The starting design is a nanobody set against small ribosomal subunit protein bS20 from Planctomycetota. All structures and effects on binding here are computed, not measured.

Target: MPNTESAKKRVRQSAERNARNLWRKRRLKSDTGDFAKAIIGGDPVVAAAEMRKAARTLDKIAATGTIHKNTAARKKSRMAAKLATLTKAK

Starting nanobody: QVQLQESGGGLVQAGGSLRLSCAASGRTDSIKVVGWFRQAPGKEREFVAAVSWSGGSSYNADSVKGRFTISRDNAKNTVSLQMNSLKPEDTAVYYCAARDKLSLVLGEWDYWGQGTQVTVSS

The two are predicted to dock like this:
């Protein structure tokens, strides 16, 4: 039954990958929520720190293939645009 | 009401360093964040750096990242901008600005200093 042990290994590895991907998606949701709160609070220092955290998570998720790199880039650009509203000279 | 007073501007050679200070007076307990802006001749005023009034965190514009450091002196109600590796492109009037905790308009900075000139010669 050599294929039975290979099948068990593949199931375990697939479950581990799925768990890591779910954890990363939950982290991203939390990071983007923290960024939104910082924007509403009007503090560009806090918002920039939260944006950096979310950007790191986006890069990791894109590297796994869970999202396309263009999707990660678009989300980072949207966060940068929101942050820029807090650093205008008016 | 809060008053801001900049100091430390001047003439410096390229590659040199300069330290700007911003002294806050009045109701300083109402300050949320303090930052520096600059305006070069013929250009719009641009953001340089900010620090939370509570301390501990700061944010720099990309154009000055790694060269400028903003910090708050808790004992003196002052915010400093250490400017290293200065370039002629850093020549501008530098303004200190602060945002009130109770500000209702996002993106507005409530208090402004008069500005201090920084000139970087080649």
């Amino acid at each position: 039954m050599p294929n039975t042990e290979s099948a068990k290994k593949r199931v375990r590895q697939s479950a581990e990958r799925n768990a890591r991907n779910l954890w990363r998606k939950r982290r991203l949701k939390s990071d983007t929520g923290d960024f939104a709160k910082a924007i509403i609070g009007g503090d560009p220092v806090v918002a920039a720190a939260e944006m950096r955290k979310a950007a790191r998570t986006l890069d990791k998720i894109a590297a796994t293939g869970t999202i396309h790199k263009n999707t990660a880039a678009r989300k980072k650009s949207r966060m940068a645009a929101k942050l820029a509203t807090l650093t205008k000279a008016k | 009401q809060v008053q801001l007073q900049e100091s430390g501007g001047g003439l410096v050679q390229a590659g040199g360093s300069l330290r700007l200070s911003c002294a806050a007076s009045g109701r300083t307990d109402s300050i949320k964040v303090v930052g520096w802006f600059r305006q070069a001749p013929g250009k719009e005023r641009e953001f340089v750096a900010a620090v939370s009034w509570s301390g501990g965190s700061s944010y720099n514009a990309d154009s000055v990242k790694g060269r400028f450091t903003i910090s708050r002196d808790n004992a003196k109600n002052t915010v400093s901008l250490q400017m290293n590796s200065l370039k002629p492109e850093d020549t501008a009037v530098y303004y200190c600005a602060a945002r009130d905790k109770l500000s209702l308009v996002l993106g507005e900075w409530d208090y402004w200093g008069q500005g201090t000139q920084v000139t970087v010669s080649s």

Numbering runs sequentially along each chain, without an antibody scheme. The binder's framework residues F37, R45, F47 and W112 cover target T87 to A89, while Y59 in CDR2 lies against helical target residues V45, A48, L83 and T87. K32 in CDR1 and R99 and W109 in CDR3 hydrogen-bond to the target backbone at G41, G42 and L86, respectively. Each mutant alters the baseline, the best binder so far.

## Position 52

Q: What does S52→L do in CDR2?

A: It is predicted to be harmful. Serine grazes target D43 and V45, whereas the leucine mutant cannot be placed reliably. A bulky, nonpolar group may sit poorly beside the aspartate.

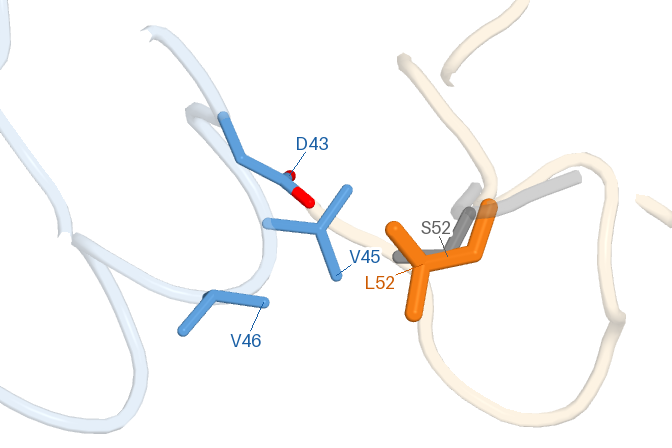
S52→L near target D43, V45 and V46, with the old side chain gray, the new one orange and target residues blue. Each close-up shows one of several predicted models, with close polar atoms joined by dashes; the description keeps to bonds found in a majority of the models.

## Positions 106 and 108

Q: How do L106→I and E108→K fare in CDR3?

A: The pair is predicted to be helpful and enters the baseline. Isoleucine settles against target I40, which leucine only brushes, while residue 108 stays in marginal contact with target K90. Neither mutation can be credited separately.

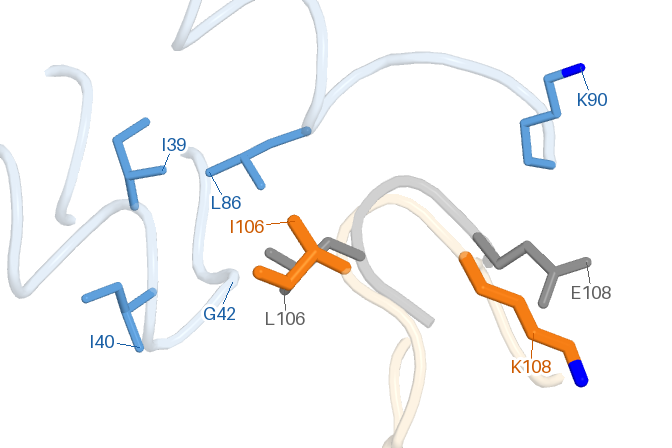
L106→I and E108→K with target I39, I40, G42, L86 and K90.

## Positions 50 and 108

Q: What about A50→I in CDR2 with K108→Q?

A: The predicted effect is very harmful. The old residues lightly touch the target, A50 at P44 and V45 and K108 at K90, and the mutant has no dependable placement. Isoleucine may crowd the helix, though either change could be responsible.

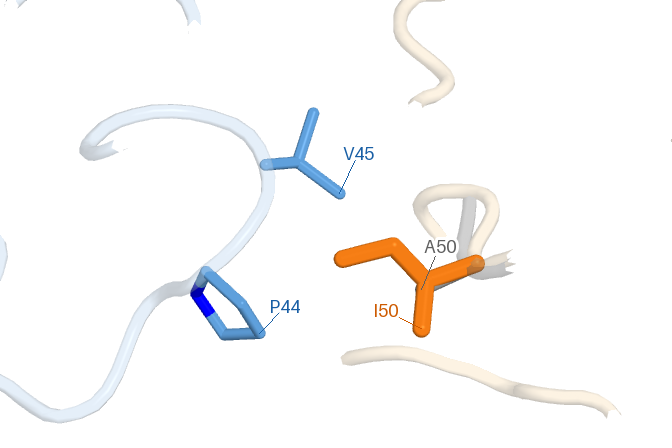
A50→I beside target P44 and V45.

## Positions 59 and 109

Q: What follows from Y59→I plus W109→L?

A: They are predicted to be severely harmful. Y59 spans target V45, A48 and L83, while W109 rests on target P44 and bonds to L86's backbone. No convincing complex emerges, perhaps because smaller aliphatic groups cannot replace those broad rings.

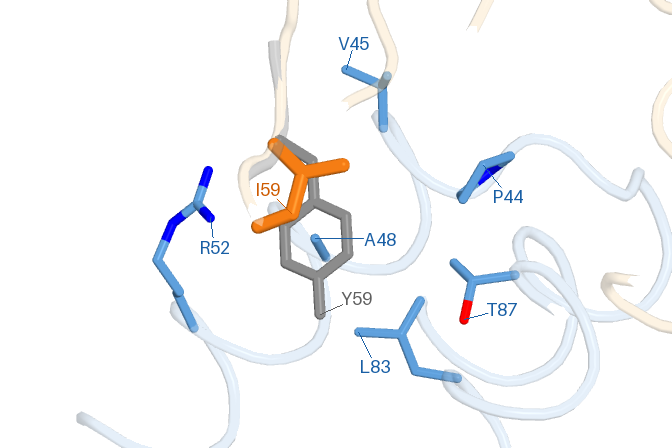
Y59→I laid onto the earlier design's pose, near target V45, A48 and L83.

## Position 52

Q: How does S52→N compare with the baseline?

A: It is predicted to be harmless but no better, so serine stays. Asparagine makes fuller contact with target V45, apparently too little to matter.

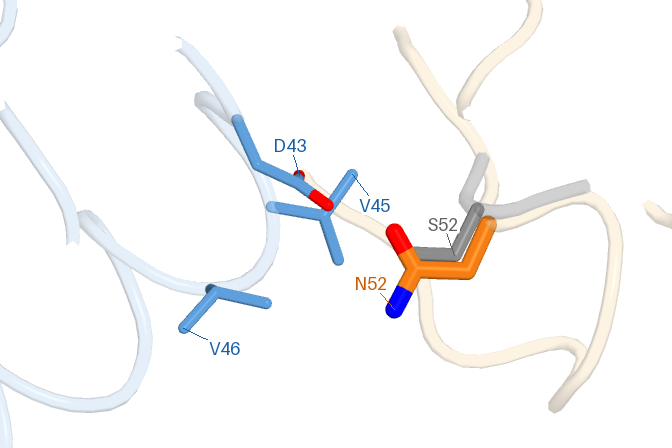
S52→N with target D43, V45 and V46.

## Position 102

Q: What does L102→N do in CDR3?

A: This mutation is predicted to be helpful and is kept. Neither residue touches the target consistently, so the contacts do not explain the gain.

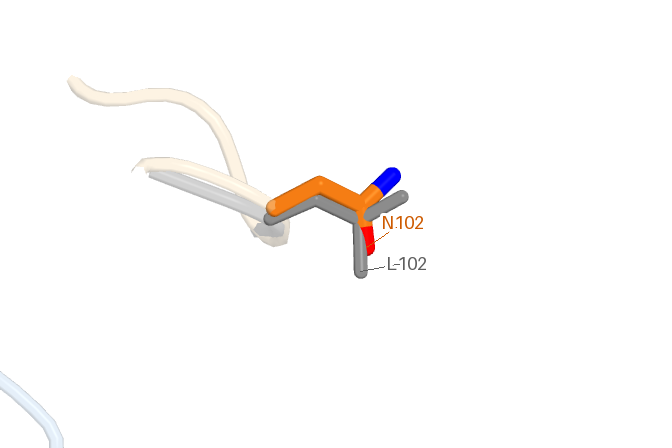
L102→N, with no target residue near enough to draw.

## Positions 106 and 108

Q: What happens with I106→L and K108→N?

A: The combination is predicted to be harmful. Leucine presses on target L86, which isoleucine only skims here. However, residue 108 loosens its contact with target K90, and binder W109 loses a backbone-to-backbone hydrogen bond to that same lysine.

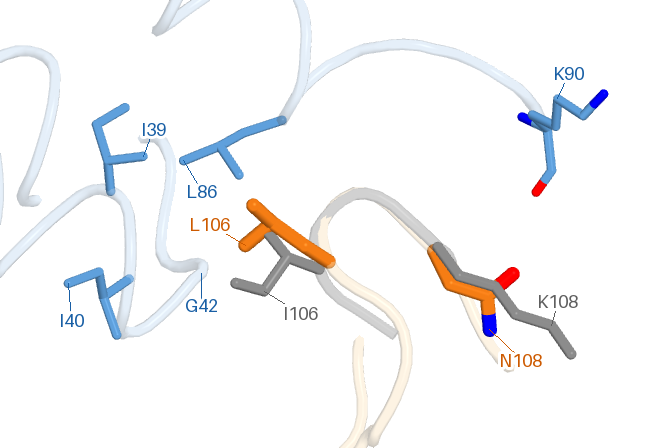
I106→L and K108→N with target I39, I40, L86 and K90.

## Position 108

Q: And K108→N alone?

A: It too is predicted to be harmful. Binder K108 lies along target K90, which asparagine scarcely reaches. Since both lysines are positive, the long side chain's reach is a likelier asset than its charge.

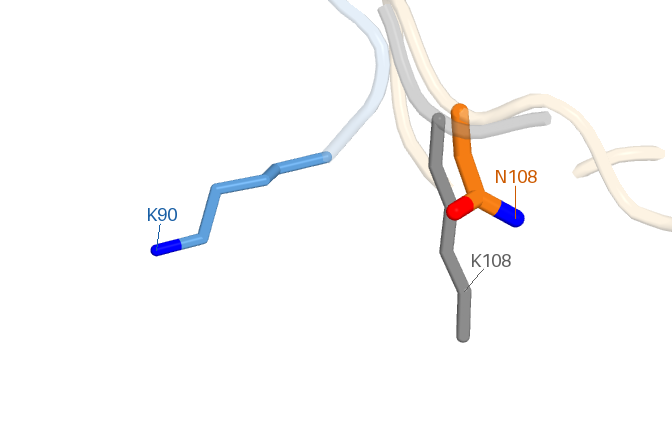
K108→N beside target K90.

## Positions 32 and 52

Q: How does K32→L in CDR1 fare alongside S52→N?

A: Together they are predicted to be helpful, and both carry forward. Residue 32 trades a hydrogen bond to target G41's backbone for packing against D43. Binder N52 keeps the bond serine now makes to target D43 and adds contact with V45. The earlier neutral S52→N points toward leucine, although the baseline has since changed.

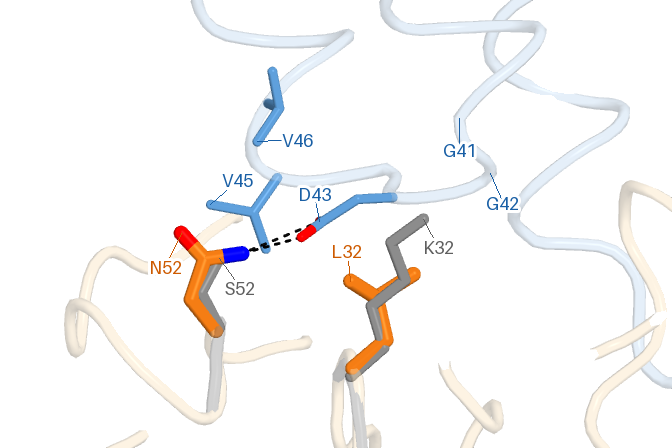
K32→L and S52→N with target G41, D43 and V45.

## Position 55

Q: What comes of G55→S in CDR2?

A: Predicted to be helpful, it joins the baseline. Neither glycine nor serine has a lasting target contact, leaving the improvement unexplained.

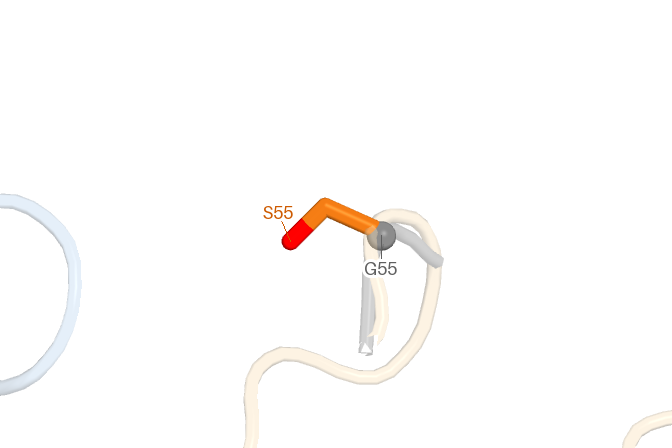
G55→S, with no target residue within drawing range.

## Position 59

Q: What is the effect of Y59→W?

A: It is predicted to be strongly harmful. Tyrosine's fit against target V45, A48 and L83 gives way to an uncertain binding arrangement. Being aromatic seems insufficient, and the larger ring may not fit these helices.

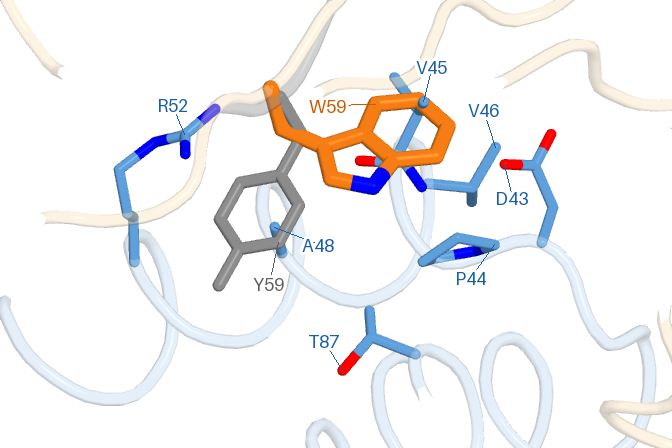
Y59→W laid onto the earlier design's pose, near target V45, A48, R52 and T87.

## Position 57

Q: What does S57→G do in CDR2?

A: The change is predicted to be neutral and is not kept. Both residues merely graze target V45, suggesting that the hydroxyl contributes little.

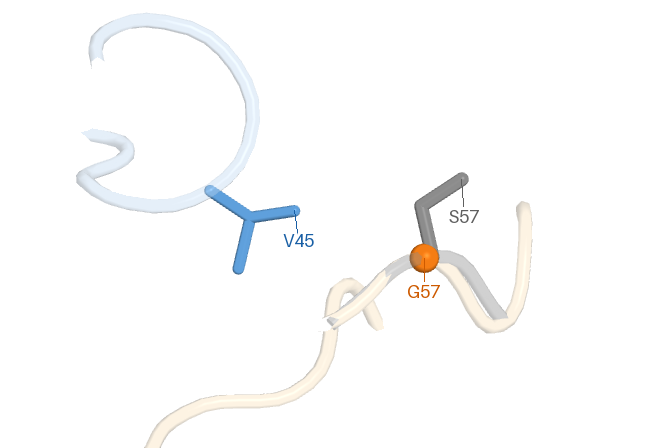
S57→G beside target V45.

## Position 52

Q: What if N52→S restores the original serine?

A: The reversal is predicted to be harmless, with no gain, so N52 remains. Serine keeps the hydrogen bond to target D43 but loses the V45 packing, while binder L32 picks up target G42. Either small polar residue seems to serve.

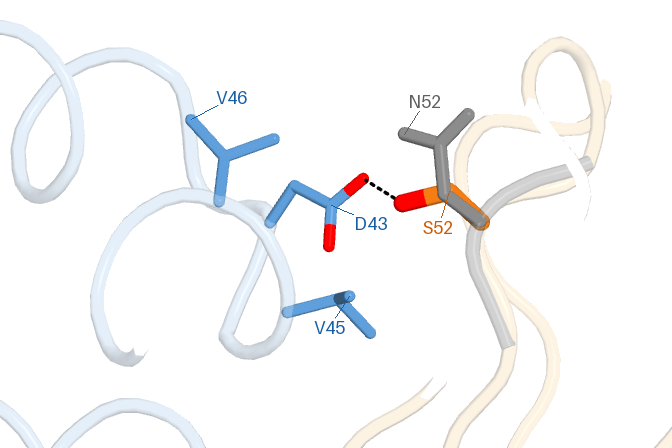
N52→S with target D43, V45 and V46.

## Positions 33 and 106

Q: How do V33→T in CDR1 and I106→F perform?

A: Their predicted effect is neutral, and the baseline stands. Threonine preserves valine's contacts with target D43 and P44 and adds a hydrogen bond to D43. Phenylalanine shifts contact from target I40 to I39 and L86. The separate effects may be small or may cancel.

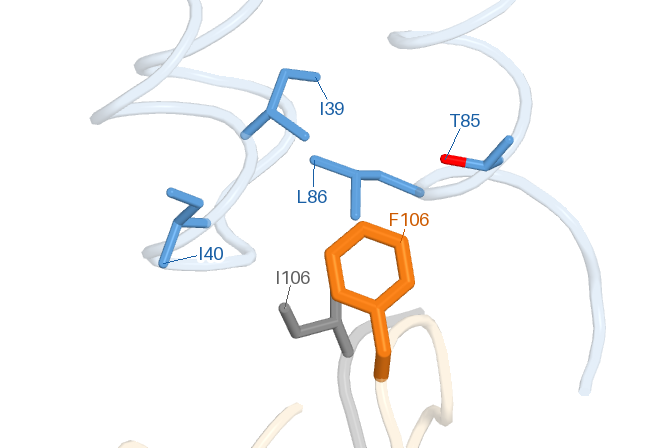
I106→F with target I39, I40, T85 and L86.

## Position 99

Q: What happens with R99→K in CDR3?

A: Lysine is predicted to be harmless, though no improvement, and arginine stays. Both hydrogen-bond to the backbone of target G42 and L86. Arginine's additional packing on G42 appears dispensable.

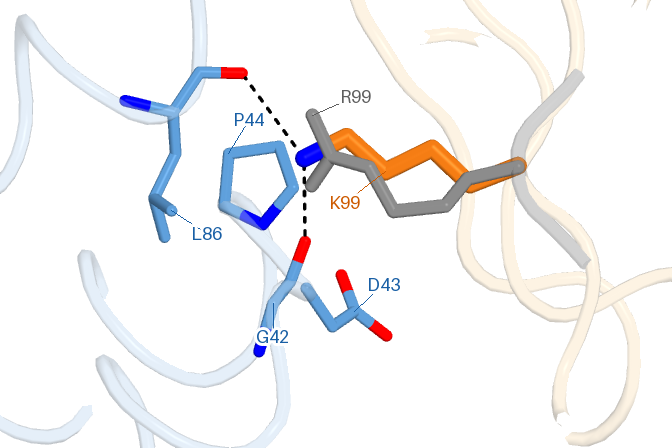
R99→K with target G42, D43, P44 and L86.

## Position 106

Q: What about I106→P?

A: It is predicted to be neutral and is not adopted. Proline gives up target I40 and only brushes K90, so the I40 contact seems inessential in this baseline.

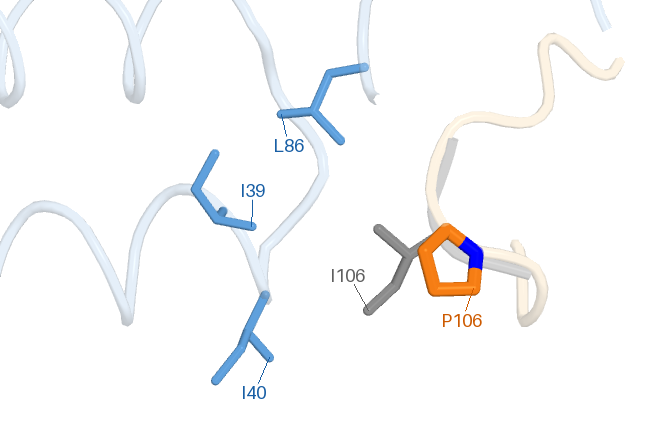
I106→P near target I39, I40 and L86.

## Positions 57 and 58

Q: How do S57→V and S58→M fare in CDR2?

A: They are predicted to be very harmful. Valine closes on target V45, while methionine, like both serines, hardly meets it. Elsewhere, binder V33 loses target D43, and binder W109 loses its bond to target K88's backbone. Added bulk may shift the whole nanobody.

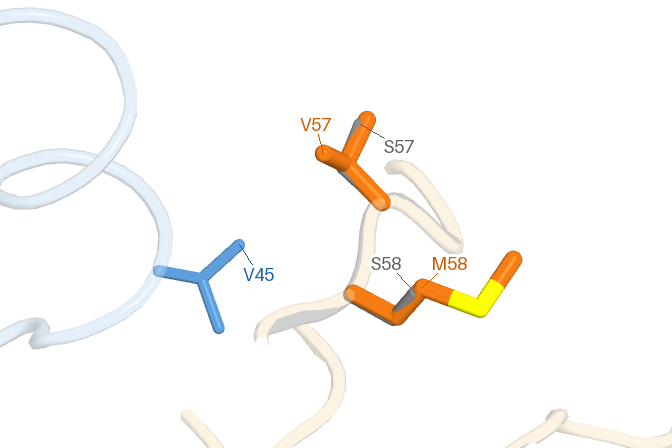
S57→V and S58→M beside target V45.

## Positions 32 and 109

Q: What results from L32→E with W109→F?

A: This mutant is predicted to be highly harmful, and its placement is unreliable. Glutamate puts negative charge where leucine meets the acidic target D43. Tryptophan covers target P44 and bonds to the backbone of L86, K88 and K90, while phenylalanine lacks its ring NH donor. Either change could explain the loss.

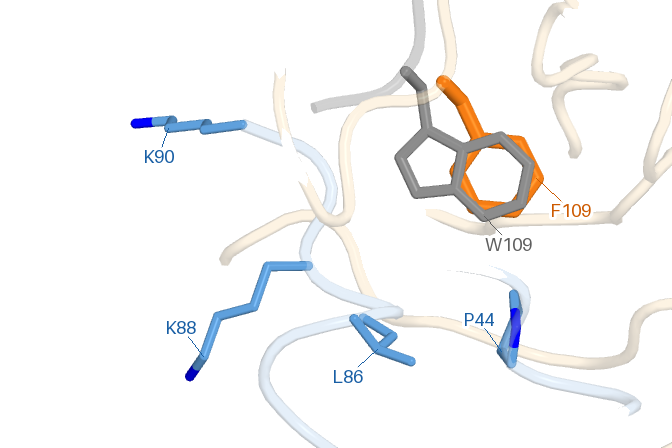
W109→F with target P44, L86, K88 and K90.

## What the target wants

The best design carries K32→L, S52→N, G55→S, L102→N, L106→I and E108→K. It is predicted to be far better than the start, with moderate confidence in the modelled interface.

Final nanobody: QVQLQESGGGLVQAGGSLRLSCAASGRTDSILVVGWFRQAPGKEREFVAAVNWSSGSSYNADSVKGRFTISRDNAKNTVSLQMNSLKPEDTAVYYCAARDKNSLVIGKWDYWGQGTQVTVSS

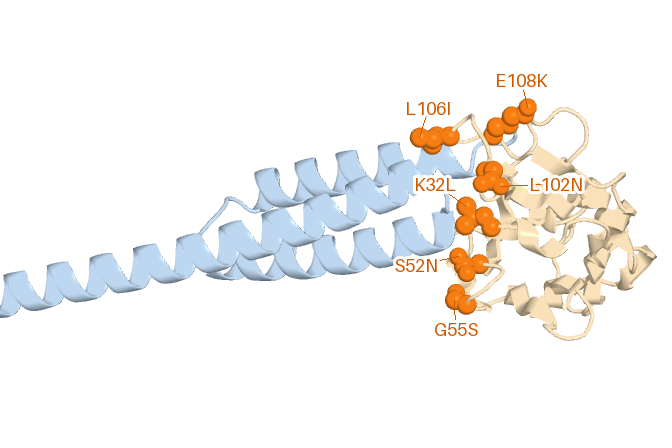
The final complex, with the target pale blue, the binder pale orange and side chains that differ from the start as orange spheres.

The predictions favor keeping binder Y59 against the target helices and W109 between target P44 and the C-terminal backbone, with framework F37, R45, F47 and W112 covering target T87 to A89. Around target D43, they favor binder L32, valine or threonine at 33, and serine or asparagine at 52. Binder position 99 accepts arginine or lysine as a long hydrogen-bond donor, 108 prefers lysine, and 106 tolerates several nonpolar shapes. S55 and N102 are favored without steady target contacts.

The predictions argue against leucine at 52, tryptophan at 59 and asparagine at 108. On the weaker evidence of paired mutations, they also discourage extra bulk at 50, 57 and 58, an acid at 32, and smaller replacements for Y59 or W109.